Q: A lysine on a strand of the target has two nanobody loops gathered around it. The target is a stress-response A/B barrel domain-containing protein from Hypocreomycetidae.

Target sequence: MPYFTIVVPTISEENKDRFLEAWPTLKEELKSQPGVAGVSAGPVVAENGAAATEFKFVQCIAFKTEEDFETFQASAWAKERKERYNERVGGEPTSGRFEVSQFPEGASHKAFTQFSSIVIEDKSKHPEVRKAWMSLVDALGKETWGGVSVGDGPTVGLGLVGWDSLEEAQAAYQDPKAQAALAEYKSLGQHKNLMVQLQ

Starting nanobody: QVQLVESGGALVQPGGSLRLSCAASGFSVSNYDMRWYRQAPGKEREWVAGIDDIILLTKYEDSVKGRFTISRDDARNTVYLQMNSLKPEDTAVYYCAKASGSGSRDDADYWGQGTQVTVSS

Predicted complex (target, then binder):
């Protein structure tokens, strides 16, 4: 069963250029770590349908098995990065692990990836949330990936959709059926919708 | 002007519960990584929990996992910390913070004034 970890580092506007210059090297280092099956990352270009106004960066790390994830977590590289983050910021970067039914090797092949997340405070509502999400995706004429978070906090449902362009997404969401499905989905919990340019 | 105001701190018995609130003004909590920290007398401030602004994931320091829950209400522009099964070791001033990302422990953009939590028999 594939695993998918999302890491959201906190990066100030002041540090944006230095981070972006360093990221290609960090990506190759991360890809070389034991257990890692793939890395995909990039900036958020839109939030909830509006152009992003602040720099935000998403890192997605693929693992084929839970054992591969545990091997990575135990690596010297991962432990050092966690320690350095704690020294700089205090604590850990926000991250989450998602157990997924399918995760294509080599990451997303679309120009933009939509990340739709929703907080599921009541586990008995998982089927209703999933049904609403699938209805939205069907109305958009798209395929979807994702799953639910594993861990100690509230469950986060995550749906991913690939888009060839922002214009394609904007056009698809103008369909009244998609708008109605989106409204139903949004009514089920606190939610966030992002467009990320993964590479 | 950015402001964070914590409230809800109290004196409670071990095993009790509290909910802390952090009311924000001058920015939207939905757009930032929000965190709780605490500082016990004679100790350094330590991170307790965080909630991100990207996909709403939460993360917790090991000693509070399963007992504390961070959440936020974007309509009220407020961040919460639900604290259950409180222990004497949880006694501290609790601070809400908007994360800066500058890579310094003291570089949170803004800190609140703190709210005192005391867990004692």

How do the two meet?

A: All structures and outcomes here are computed predictions, not assay measurements. Numbering runs sequentially along each chain, with no antibody scheme. That lysine, Lys192, hydrogen-bonds to the binder's backbone at Ser30 in CDR1 and Asp53 in CDR2. Binder residues 54 to 57 lie across the target's strands, while CDR3 reaches target Ser12 and Arg88. Each trial is compared with the reference, the best design so far.

Q: Does the D53N variant hold on to the target more tightly?

A: Seemingly yes, by prediction, and it becomes the reference. Binder Asp53 forms a salt bridge with target Lys56. Asparagine makes a neutral hydrogen bond there instead and keeps the backbone bond to target Lys192. Target Glu47 is also nearby, so shedding a negative charge may be worth more than the salt bridge.

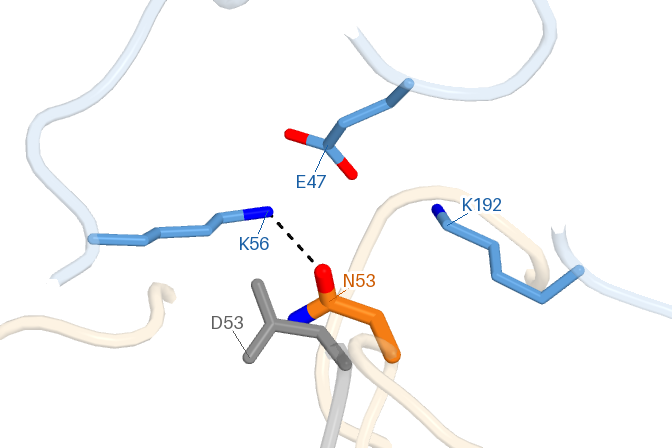
D53N, with the old side chain gray, the new one orange, and target Glu47, Lys56 and Lys192 blue. Only one of the repeated predictions is pictured each time, with dashes for its possible hydrogen bonds; only those that persist from model to model count as bonds in the text.

Q: Does N53V undermine what the reference already does well?

A: Yes, severely, the predictions say, and Asn53 stays. Valine cannot hydrogen-bond to target Lys56 through its side chain, and its branching may strain the backbone that meets target Lys192. No reliable bound structure emerges to check either idea.

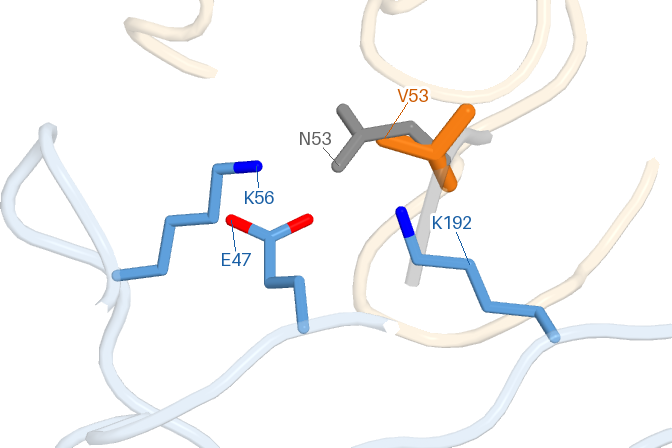
N53V overlaid on the reference pose, beside target Glu47, Lys56 and Lys192.

Q: Might the L56Q variant be expected to bind more poorly?

A: No, it is expected to bind better, and the mutation is carried forward. Binder Leu56 rests against target Ser117, Val119, Gln190, His191 and Lys192. Glutamine keeps much of that packing and adds hydrogen bonds to the Ser117 side chain and the backbones of Ser117 and Gln190. It probably satisfies polar groups that leucine merely covers. Elsewhere, binder Asp74 gains a backbone bond to target Gln190, and binder Asn53 loses its bond to target Lys56.

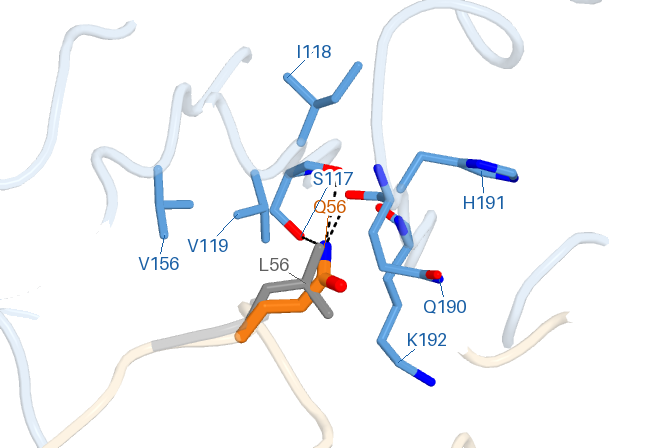
L56Q among target Ser117, Val119, Gln190, His191 and Lys192.

Q: Does binding survive N53G intact?

A: Yes, predicted binding is about the same, so the reference keeps Asn53. Glycine preserves the backbone bond to target Lys192, and binder Asn31 gains a hydrogen bond to that lysine. With glycine tolerated and valine not, loop shape probably matters more here than any side-chain contact.

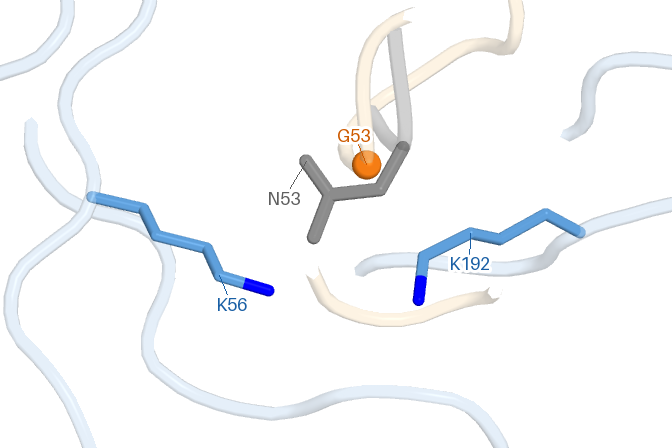
N53G beside target Lys56 and Lys192.

Q: Does G101W give the nanobody a tighter hold?

A: Seemingly not; its modelled grip loosens. Gly101 in CDR3 makes a backbone-to-backbone hydrogen bond with target Ser12. Tryptophan trades that for packing against target Thr10, Ile11, Ser12, Asn15 and Arg88. Binder Arg35 and Tyr37 gain hydrogen bonds, while binder Lys59 loses one to target Ser95. The added contacts apparently fail to repay the lost bonds or the cost of fitting a large ring.

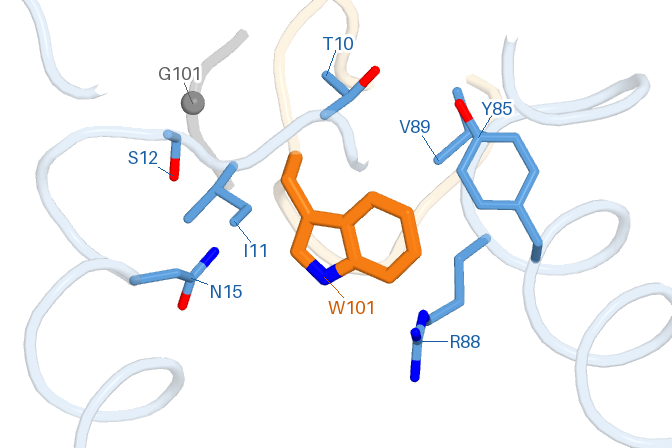
G101W with the old binder overlaid on the new pose, near target Thr10, Ile11, Ser12, Asn15 and Arg88.

Q: Does S102D, next door, undercut the reference?

A: Yes, predicted binding weakens. Binder Ser102 only grazes target Thr10 and Ser12, and aspartate just brushes Ser12. Such faint contacts do not explain the loss.

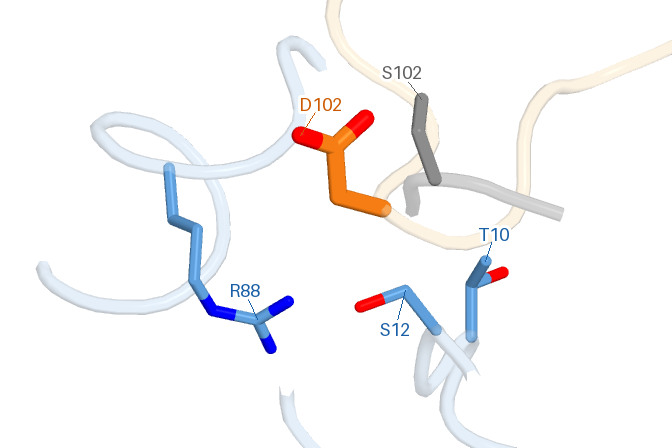
S102D near target Thr10, Ser12 and Arg88.

Q: Should we expect poorer binding from L57D?

A: Yes, far poorer binding is expected. Leu57 in CDR2 sits on target Gly96, Phe98 and Val156, whereas the variant finds no convincing placement. A carboxylate on this nonpolar patch would probably give up its water without gaining a partner.

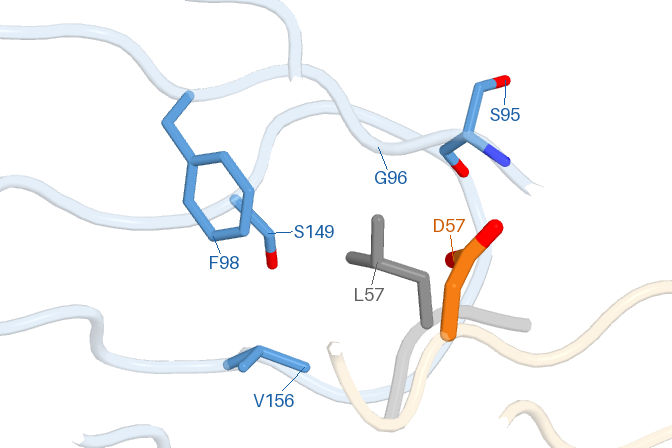
L57D with target Gly96, Phe98 and Val156.

Q: Does binding come through I54D intact?

A: No, it weakens drastically in the prediction. Binder Ile54 nestles against target Val8, Leu194 and Lys56, and with aspartate the complex becomes uncertain. The lysine might look like a salt-bridge partner, but the likelier need is for hydrocarbon against the valine and leucine.

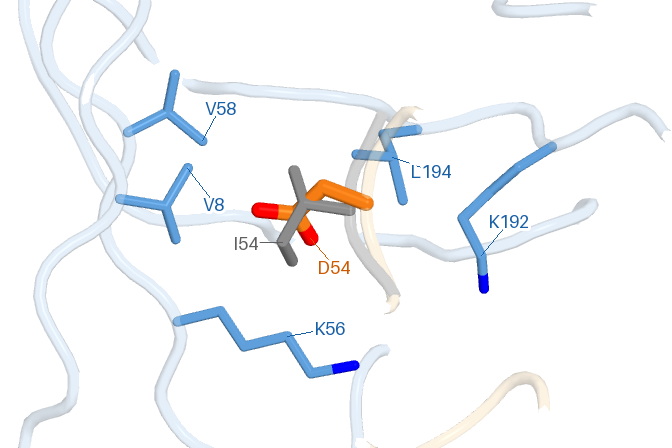
I54D overlaid on the reference pose, among target Val8, Lys56 and Leu194.

Q: Does the S102H variant grip the target more firmly?

A: Seemingly not; its computed grip is far looser, with no dependable pose. Serine's glancing contact with target Thr10 and Ser12 offers little explanation. Since aspartate also loses ground, this part of CDR3 may have room only for a very small residue.

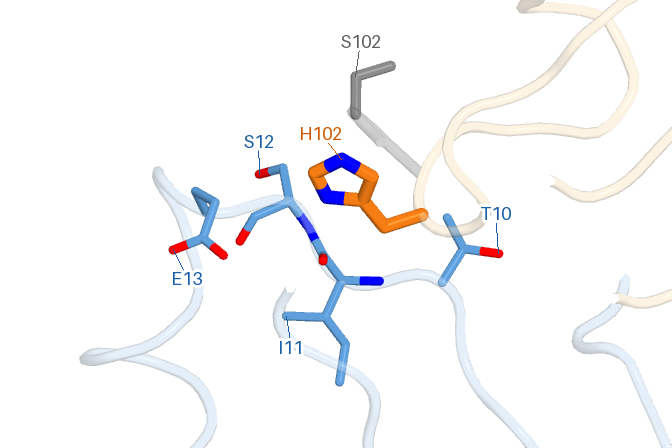
S102H overlaid on the reference pose, near target Thr10, Ile11, Ser12 and Glu13.

Q: Does T58R undermine the reference's fit?

A: Yes, binding is predicted to suffer. Thr58 in CDR2 skims the target loop from Asp152 to Pro154. Arginine leans on Pro154 and forms a salt bridge with target Glu121, but the nanobody shifts. Despite new contacts from binder Asp33, Lys59 and Ser104, binder Leu57 leaves target Phe98, binder Thr69 leaves target Pro154, and Lys59 loses its salt bridge to target Glu92. The new charge pair may cost more in packing than it returns.

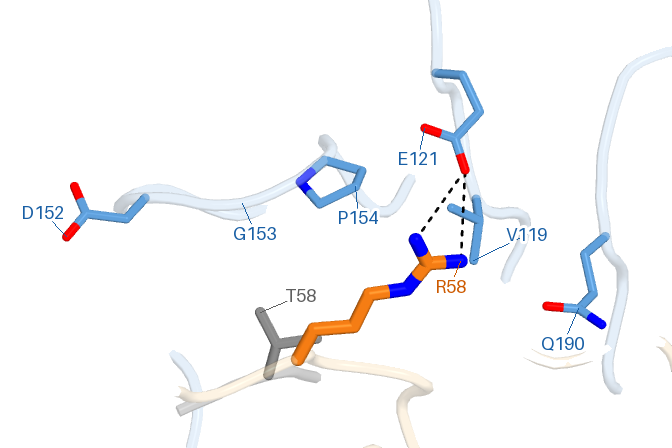
T58R with target Glu121, Asp152, Gly153 and Pro154.

Q: Might the I54Y variant bind less well?

A: Yes, much weaker binding is expected, and no trustworthy complex emerges. Tyrosine offers plenty of nonpolar surface, but its long, rigid ring probably cannot fit where isoleucine meets target Val8, Lys56 and Leu194.

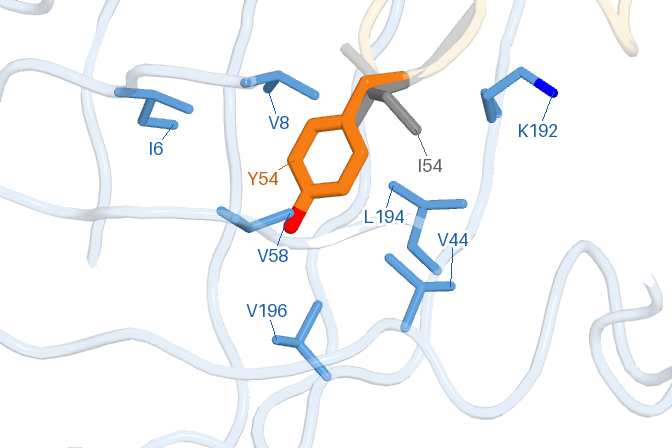
I54Y overlaid on the reference pose, among target Ile6, Val8, Val58 and Leu194.

Q: Does binding survive L57Y unharmed?

A: No, predicted binding falls sharply, and the variant cannot be placed with confidence. A ring might seem a natural partner for target Phe98, but leucine also fits against target Gly96 and Val156. Taken with the aspartate trial, this suggests the patch selects for both nonpolar character and shape.

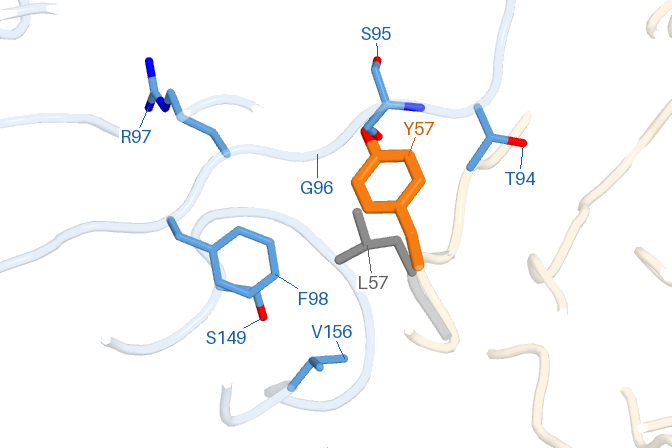
L57Y overlaid on the reference pose, by target Gly96, Phe98 and Val156.

Q: Does the I54S variant hold on more tightly?

A: Seemingly not; the modelled hold is far weaker, and its geometry is unresolved. Serine is probably too short and polar to cover target Val8 and Leu194. Charged, bulky and small replacements all fare badly, so the reference retains Ile54.

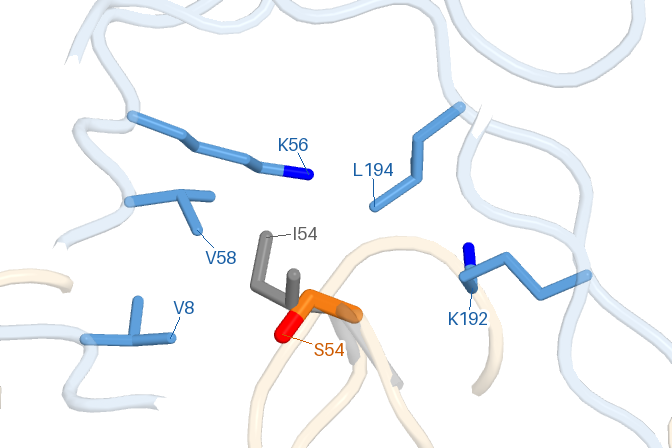
I54S overlaid on the reference pose, among target Val8, Lys56 and Leu194.

Q: Does the double mutation D106G/D107P undo what the reference does well?

A: No, it is predicted to build on it, and it becomes the reference. Neither CDR3 aspartate has a steady target contact. The new glycine only brushes target Val89 and Gly90, and the proline brushes Val89. The pose shifts, however. Binder Asp33 gains a hydrogen bond to target Thr94, and binder Asn53 regains its bond to target Lys56. Binder Lys59 switches from the side chain of target Ser95 to its backbone and loses the salt bridge to target Glu92. Reshaping the loop or removing negative charge may help, but neither mutation can be credited alone.

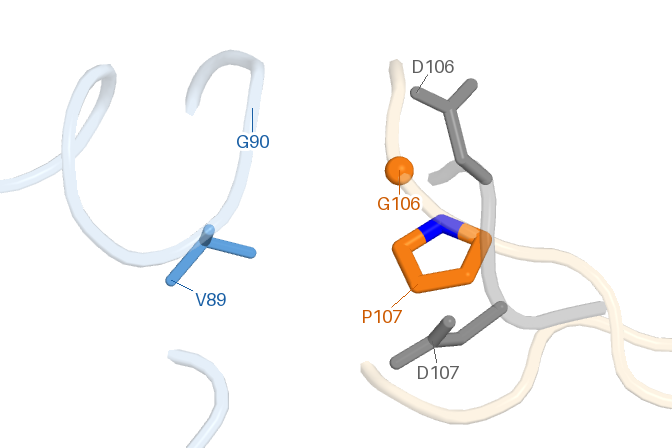
D106G/D107P beside target Val89 and Gly90.

Q: Might D33N be expected to weaken binding?

A: Yes, poorer binding is expected, so Asp33 stays. This CDR1 aspartate hydrogen-bonds to target Thr94, which asparagine hardly reaches, and the bond from binder Asn53 to target Lys56 disappears too. A carboxylate is plausibly the better acceptor for the threonine's hydroxyl. The same swap that helps at position 53 is unfavorable in these surroundings.

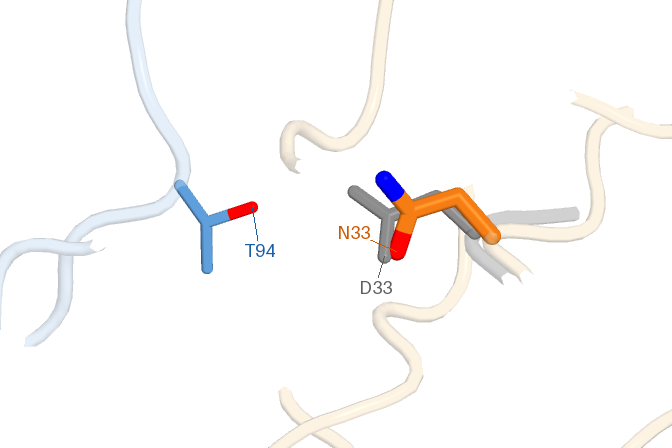
D33N beside target Thr94.

Q: Does binding stay intact with I55Q?

A: No, computed binding weakens greatly. Binder Ile55 lies against target Ile6 and Phe98, and the variant has no credible bound arrangement. Glutamine finds polar partners at neighboring position 56, but here its amide would presumably face hydrocarbon.

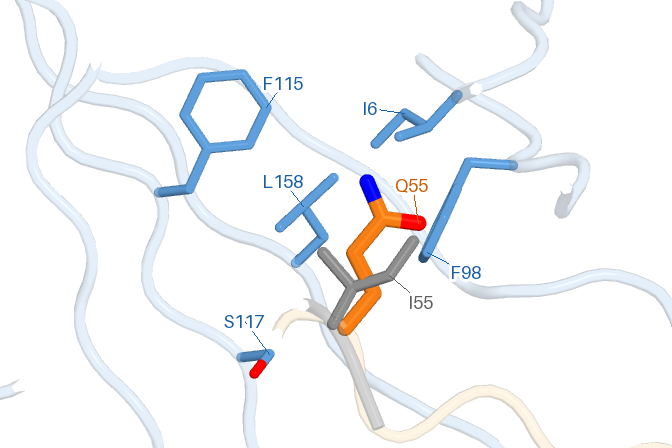
I55Q overlaid on the reference pose, among target Ile6, Phe98, Phe115 and Leu158.

Q: Which design comes out best overall?

A: The one carrying D53N/L56Q/D106G/D107P. It is predicted to bind far better than the start, with a confidently modelled interface.

Its sequence: QVQLVESGGALVQPGGSLRLSCAASGFSVSNYDMRWYRQAPGKEREWVAGIDNIIQLTKYEDSVKGRFTISRDDARNTVYLQMNSLKPEDTAVYYCAKASGSGSRGPADYWGQGTQVTVSS

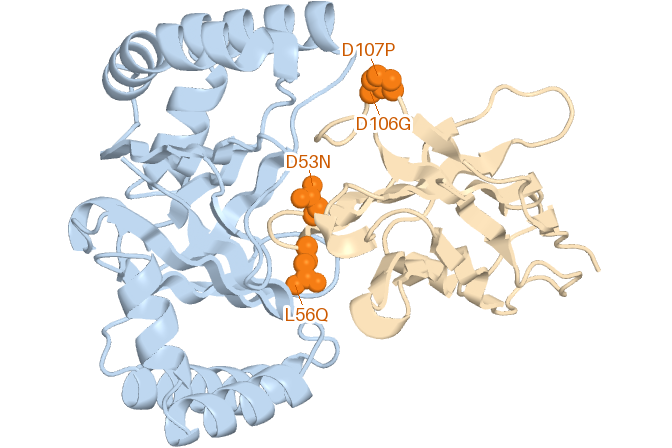
The whole final complex, with the target pale blue, the binder pale orange, and side chains that differ from the start as orange spheres.

Q: What does this target want from a binder?

A: The predictions favor a CDR2 that lays medium-sized aliphatic side chains on the target's strands: Ile54 on target Val8 and Leu194, Ile55 on target Ile6 and Phe98, and Leu57 on target Gly96, Phe98 and Val156. Between them, they favor Gln56, whose amide bonds to target Ser117 and Gln190. Binder position 53 does well with asparagine or glycine, both of which present their backbone to target Lys192.

Outside CDR2, they favor a carboxylate at binder position 33 facing target Thr94, the Gly106 and Pro107 pair, and small residues at 101 and 102. In the final complex, binder Ser102 hydrogen-bonds to the target backbone from Val8 to Thr10.

They disfavor aspartate or tyrosine at binder positions 54 and 57, serine at 54, glutamine at 55 and valine at 53. They also count against arginine at 58 and tryptophan at 101, large side chains whose new contacts come at the expense of existing ones.